The starting design is a 93-residue minibinder that lays two helices against a chalcone isomerase domain-containing protein from Pseudomonadota.

Target sequence: MSSRIVIALALMFSSTMVFARDVAGVTLPDSVTLGAKPALVLNGAGIRSKFFIKVYVGALYLPARTRDASVVLRNTGPVSMHMHFVHSEVSREKLVKAWNEGFEANLDAAERSRLGARIERFNKLFQTAHKGDVIRLDYLPGNGTAVTINNESRGVIEGEDFMQAWLRIWLGRQPADGDLKQGLLGLD

Starting design: FNREAYGGLSEEEIEAIGDDLYEPFAAFLRARGYKRDTIEKGFNLLFQYIVAAKNRRIRRRVRRKLARLSRRLRRDIAAKYPDVERRVARHLQ

Folding the sequences together gives this model.
């Protein structure tokens, strides 16, 4: 008697508590929570393509939405960047090469020297990515940037300066993908 | 991914072809002062247009995107079109 009513209410509550967007077959939540407190909202999302092959869906989560790259690049608060892989395989070597290219394109020599050891530690946290894999970069002030692959913690790299440096890979003057940059800023 | 739209090529085959062709194209545009993301966008559109030779829907969509580029960039991309087309054709044989 009451079991069917309870099941129906539970299903209604479950469906009403999921807020999401679909991008290239990837479902993106409208918000995420890091640690105890501040919910981060989906600022924007886009597709990283190599040539014309879709590689991953990127999603940027911020405490407050902005369309201004310079605001994001000066961030001192929490931030989360998600990469949802849609390509069959991206080798660890190609991922590390892409990280290094992004840092070199956007950091000057002094910045690369200051961050070099941390970039090396960062690069060691990655493995070959396959379709369906999710990489997260989760920055919390005071803790650093946590790298997670498929909900498995890989390690943490300290520093607000390191967080601002990896944001420049997507949002700097020489972004990895200009269309992805526009999508992450909600400008598409 | 639709292999028939791209001459039967897999994503892996397209990536390998693109990797062979990209740097000469990129060096050409870099010498003309274009930034990295502009160079990649230009190559991606040109390469997709060429590989999708027998798919009118894709070619129309890509042509519209190419038309939105600056006149200068379109001219520089057009200068590389015969070379990229020739190289793609060699891979398809």
């Amino acid at each position: 008697m009451s079991s069917r009513i309870v099941i129906a209410l539970a299903l209604m509550f479950s469906s009403t508590m999921v807020f999401a967007r679909d991008v290239a077959g990837v479902t993106l939540p409208d918000s995420v929570t890091l640690g105890a407190k501040p919910a981060l909202v989906l600022n924007g999302a886009g597709i990283r393509s190599k040539f014309f092959i879709k590689v991953y869906v990127g999603a940027l989560y911020l405490p407050a939405r902005t369309r201004d790259a310079s605001v994001v690049l000066r961030n001192t608060g929490p931030v989360s960047m998600h990469m949802h892989f849609v390509h069959s395989e991206v080798s660890r070597e190609k991922l590390v090469k892409a990280w290094n290219e992004g840092f070199e394109a956007n950091l000057d020599a002094a910045e690369r020297s200051r961050l070099g050891a941390r970039i090396e530690r960062f690069n060691k946290l990655f493995q070959t990515a396959h379709k369906g894999d999710v990489i997260r970069l989760d920055y919390l002030p005071g803790n650093g940037t946590a790298v997670t692959i498929n909900n498995e913690s890989r390690g943490v790299i300290e520093g607000e300066d390191f967080m601002q440096a990896w944001l420049r890979i997507w949002l700097g003057r020489q972004p990895a993908d200009g269309d992805l940059k526009q999508g992450l800023l909600g400008l598409d | 991914f639709n292999r028939e739209a791209y001459g039967g090529l897999s994503e892996e085959e397209i990536e390998a072809i693109g990797d062979d062709l990209y740097e000469p194209f990129a060096a050409f545009l870099r010498a003309r002062g274009y930034k990295r993301d502009t160079i990649e966008k230009g190559f991606n559109l040109l390469f997709q247009y060429i590989v999708a030779a027998k798919n009118r829907r894709i070619r129309r969509r890509v042509r519209r995107k190419l038309a939105r580029l600056s006149r200068r960039l379109r001219r520089d991309i057009a200068a590389k079109y015969p070379d990229v087309e020739r190289r793609v054709a060699r891979h398809l044989q």

The helices gather around a target loop carrying F51 and F52, and the neighbouring I53. Binder residues Y6, I14, Y22, F43, F47 and V51 provide nonpolar contacts there. Around them, binder E15, D19 and E40 pair with the target's basic K50, K94 and R48, and binder K41 pairs with target D179. All structures and binding outcomes here are computed estimates, and none has been measured. Each mutant is built from and compared with the best design so far, called the template.

The first change is R36M, in helix 2, where the arginine only grazes target A105, Q174 and P175. Predicted target binding is preserved, and the template stays. Methionine finds no stable contact, and the salt bridges from binder E15 to target K50 and binder E40 to target R48 drop out. The arginine seems to contribute little in this pose.

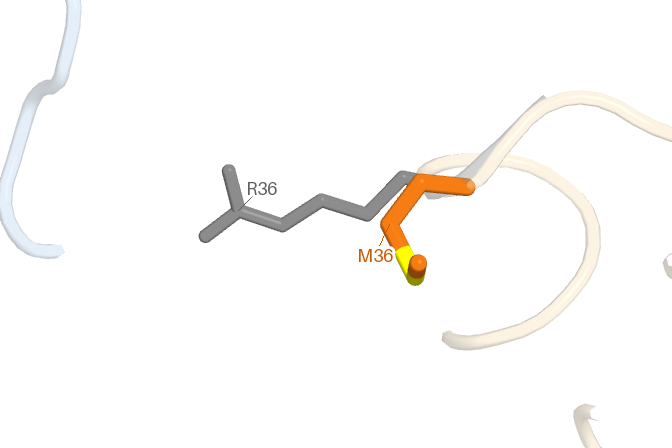
R36M with the old binder laid onto the new pose, the old side chain gray and the new orange; target residues, blue in close-ups, are too distant to be drawn here. Each close-up shows one of several predicted models, with close polar atoms joined by dashes; some don't hold up in repeat predictions, and the text doesn't count them.

R36N comes with F47V, which replaces a helix 2 ring lying against target F51 and F52. The mutant shows a predicted affinity loss and is set aside. N36 skims target A105 and Q174, while V47 has no lasting contact. Losing the aromatic contact is a plausible cause, but binder E23 also moves near the like-charged target E101, and neither change is tested alone.

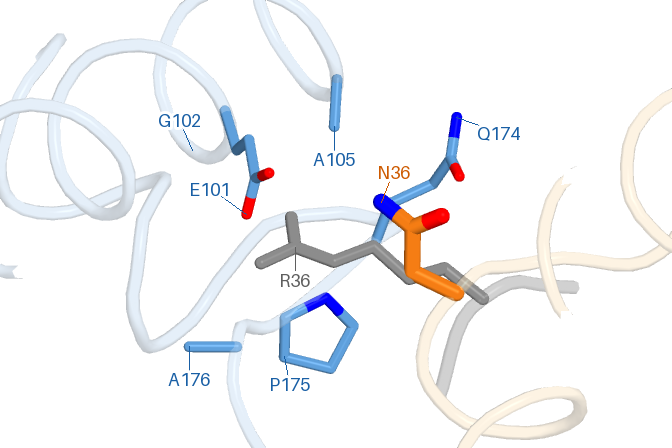
R36N with target E101, G102, A105 and Q174 to A176.

Y22D replaces a helix 1 tyrosine resting on target F51, and K41Y the helix 2 partner of target D179. Against the template, this mutant is predicted to bind more weakly. D22 still meets F51 and pairs with target K50, but Y41 finds no partner. Either the lost D179 salt bridge or a charge beside the nonpolar F51 could be responsible.

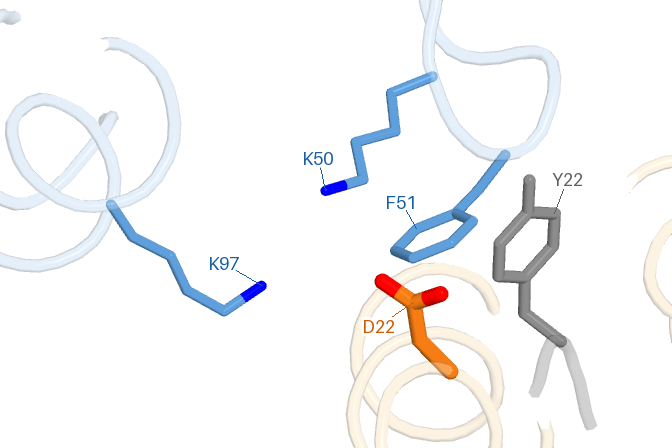
Y22D with target K50, F51 and K97.

V51L lengthens a helix 2 side chain that touches target F52. Predicted binding is enhanced, and the mutant becomes the template. Leucine touches the same ring, and its extra reach probably improves the fit. Shifts elsewhere may contribute: binder D19 gains a salt bridge to target K94, and binder R36 a hydrogen bond to the backbone of target Q174.

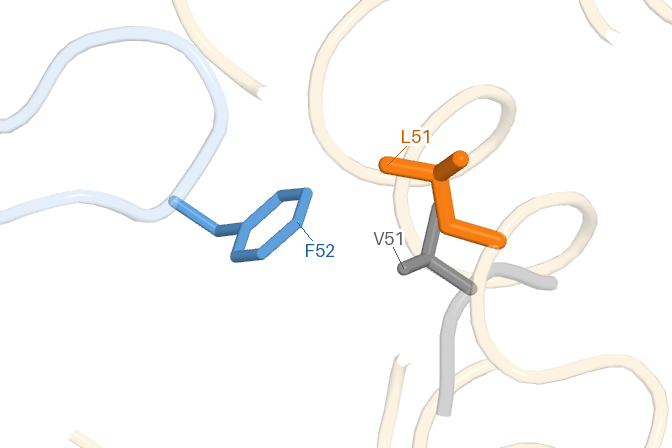
V51L beside target F52.

E15F and N44M are made together. In helix 1, E15 hydrogen-bonds to target H87 and pairs with K94, while in helix 2, N44 touches target F51 and hydrogen-bonds to its backbone. The result is a loss of predicted affinity. F15 lies against target K50, F51, V55 and H87, and M44 against F51 and F52. The added nonpolar contact apparently fails to repay the lost polar bonds, or the larger side chains crowd the loop.

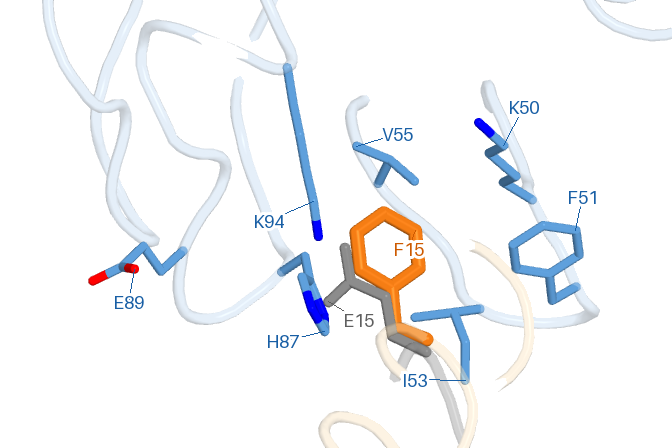
E15F among target K50, F51, I53, V55, H87, E89 and K94.

Q48V alters a helix 2 glutamine that leans on target F52. This mutant is expected to bind more weakly than the template. Valine still touches F52, so the contacts do not explain the result. A short, β-branched residue may suit this helical site less well.

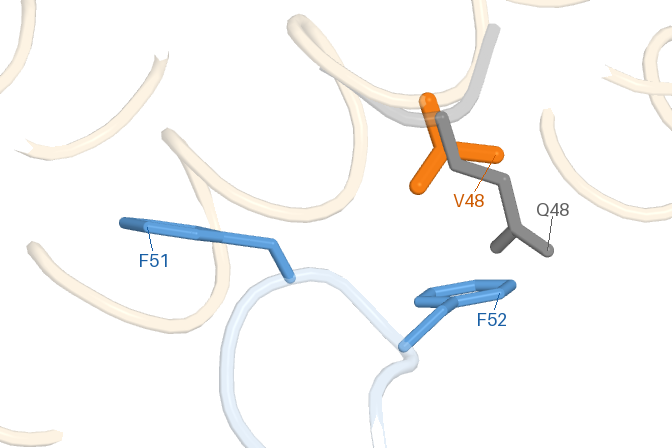
Q48V with target F51 and F52.

E40N removes the helix 2 charge that pairs with target R48. Modelled binding is preserved, and the template keeps E40. Asparagine makes no lasting contact, but binder D37 gains a hydrogen bond to the backbone of target G178, and binder E15 settles against target K50. These may offset the missing salt bridge.

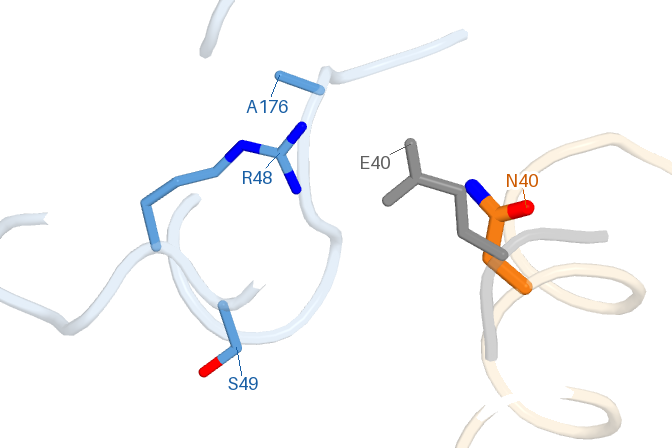
E40N with target R48, S49 and A176.

F43L exchanges a helix 2 ring in contact with target F51 for an aliphatic side chain. Predicted affinity is on a par with the template, which stays. Leucine keeps the contact, although binder Y22 loses its own with F51. A nonpolar side chain seems to be enough at position 43.

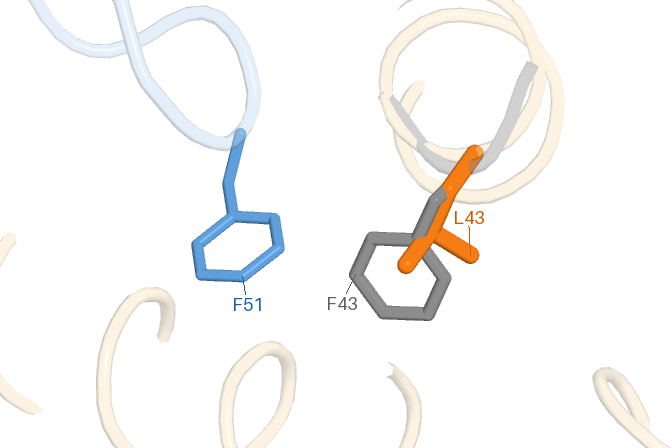
F43L beside target F51.

E11L changes a helix 1 glutamate lying against target I53, and N44G removes the side chain bonded to the backbone of target F51. The mutant is predicted to bind far more tightly and becomes the template, with V51L carried along. L11 stays on I53, and G44 only brushes F51 and F52. Binder E15 now lies against target K50 and I53, and binder D37 bonds to the backbone of target G178. Leucine is probably a better neighbour for the nonpolar I53, and glycine may let the target loop sit closer, but neither change can be credited alone.

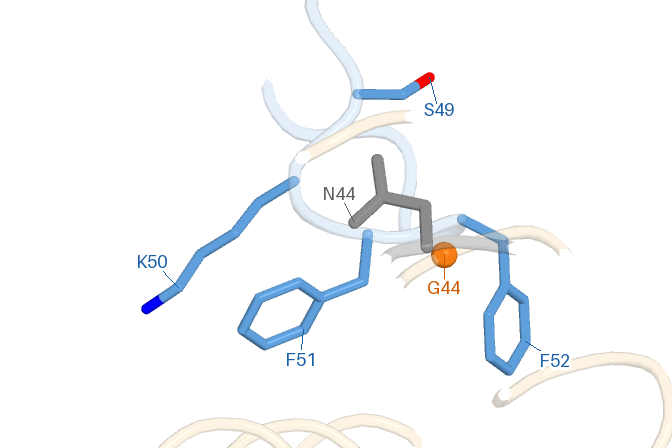
N44G facing target S49, K50, F51 and F52.

K35E reverses the charge of a binder loop residue that touches target Q174 and bonds to the backbone of R173. With it, E40D shortens the glutamate that pairs with target R48 and now also touches F51. Predicted binding is preserved, and neither change is kept. E35 forms a salt bridge with R173 and stays against Q174, while D40 holds neither former partner. One ion pair may be making up for the other.

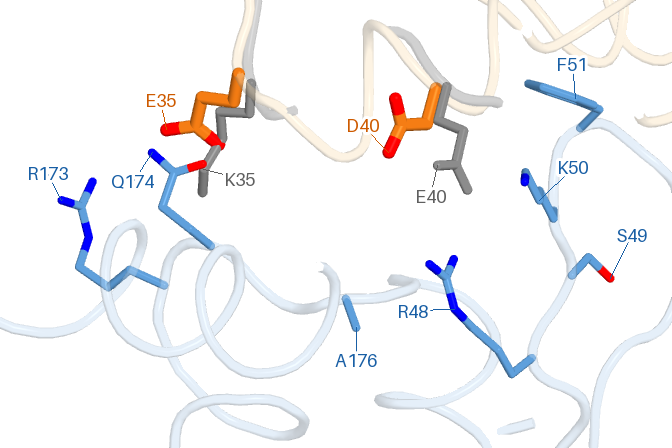
K35E and E40D with target R48 to F51, R173, Q174 and A176.

E40P puts proline in place of that same partner of target R48 and F51. The predicted affinity loss is large. Proline makes no stable contact, and binder E15 and K35 slip off target I53 and Q174, respectively. Since asparagine gives up the salt bridge harmlessly on an earlier template, the likely extra cost is distortion of helix 2, as proline cannot donate a backbone hydrogen bond.

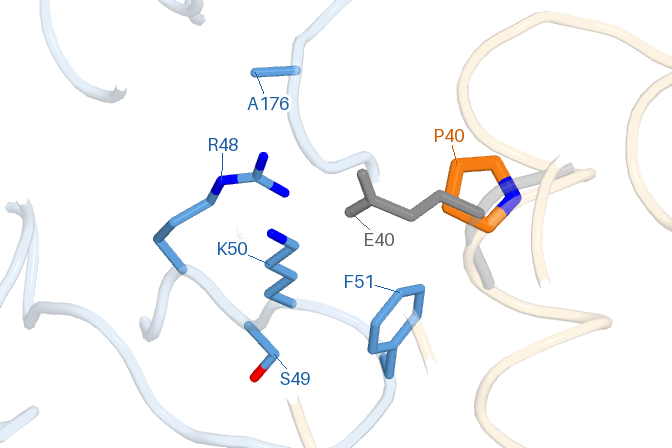
E40P with target R48 to F51 and A176.

Y22V and F47M replace two binder rings, the first touching target F51 and the second both F51 and F52. Mutant and template are predicted to bind about equally, so the template stays. V22 still reaches F51, while M47 only grazes F52 and binder L51 loses its contact there. New contacts from binder E12 to target H87 and binder E40 to target K50 may compensate. Neither ring appears essential on this template.

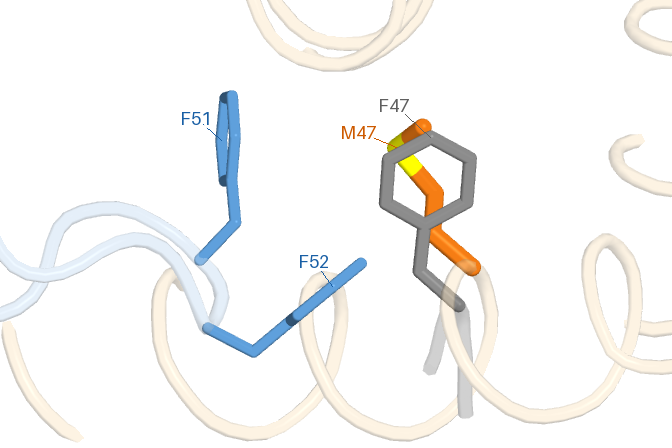
F47M with target F51 and F52.

Y22V, at the tyrosine beside target F51, is now combined with E40W, at the glutamate meeting target R48 and F51. Predicted binding is greatly diminished. V22 keeps its contact, and W40 lies against target K50 and F51 with no bridge to R48. Binder E12 also loses its hydrogen bond to target S88. Because Y22V is tolerated alongside F47M, the bulk of tryptophan is the likelier cause, though it is not tested alone.

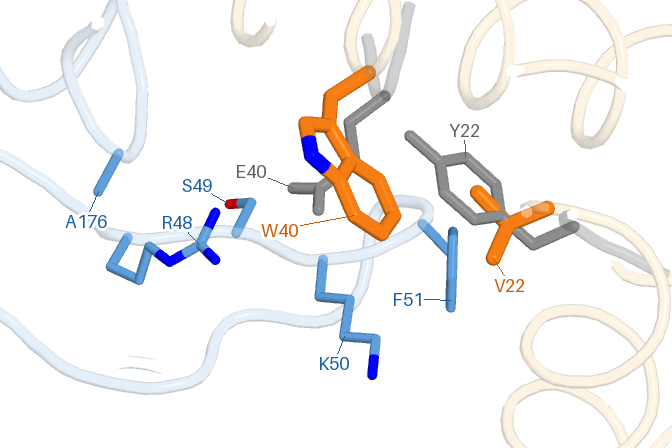
E40W and Y22V with target R48 to F51 and A176.

Q48H places a ring where the binder's glutamine meets target F52. Predicted affinity is level with the template, and Q48 stays. Histidine keeps the contact. Set beside Q48V, this suggests that the site prefers side chains longer than valine or free of its β-branch.

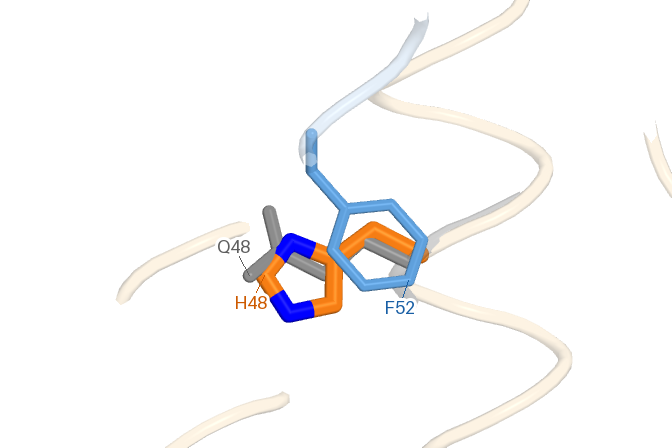
Q48H beside target F52.

E40D, on its own, shortens the side chain that reaches target R48 and F51 while keeping its charge. The mutant is predicted to bind more weakly than the template. Aspartate holds neither contact, probably for lack of reach, and binder D37 again sits near the like-charged target D177, as it does with K35E and E40D together. The level result for that pair suggests that K35E offsets the cost of E40D.

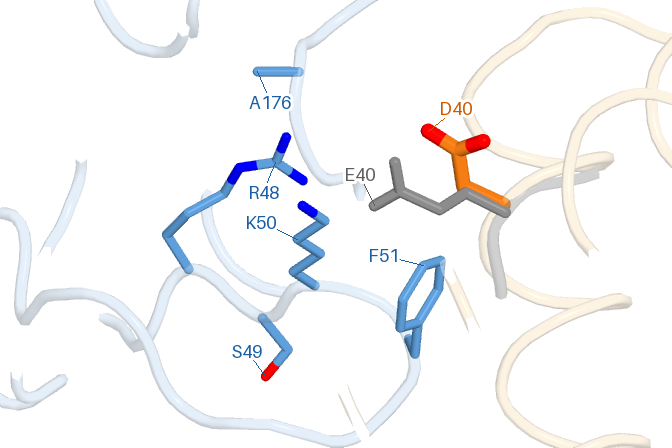
E40D with target R48 to F51 and A176.

The best design of the series carries E11L, N44G and V51L. It ranks far above the start in predicted binding, and its interface is modelled with confidence.

Final design: FNREAYGGLSLEEIEAIGDDLYEPFAAFLRARGYKRDTIEKGFGLLFQYILAAKNRRIRRRVRRKLARLSRRLRRDIAAKYPDVERRVARHLQ

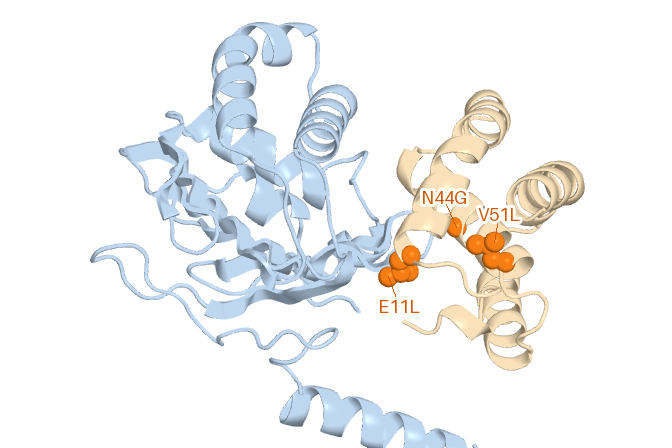
The whole final complex, with the target pale blue, the binder pale orange and the side chains that differ from the start as orange spheres.

The predictions favor a binder that surrounds target F51, F52 and I53 with nonpolar side chains. That means leucine at binder position 51, and leucine at 11 together with glycine at 44, alongside the unvaried Y6 and I14. Positions 22, 43 and 47 need not be aromatic: leucine serves at 43, as does valine at 22 paired with methionine at 47. At 48, glutamine or histidine is favored and valine is best avoided.

Around this core, the favored design sets binder E15 and D19 against target K50 and K94, binder K41 against target D179, and binder E40 against target R48, while binder residues 35 to 37 hydrogen-bond to the target backbone. Glutamate is the safest choice at 40, although asparagine is tolerated on an earlier template. The predictions disfavor aspartate there without K35E, and strongly disfavor proline, or tryptophan combined with Y22V. They also count against the pairs R36N with F47V, Y22D with K41Y, and E15F with N44M, each of which gives up a core contact or a salt bridge.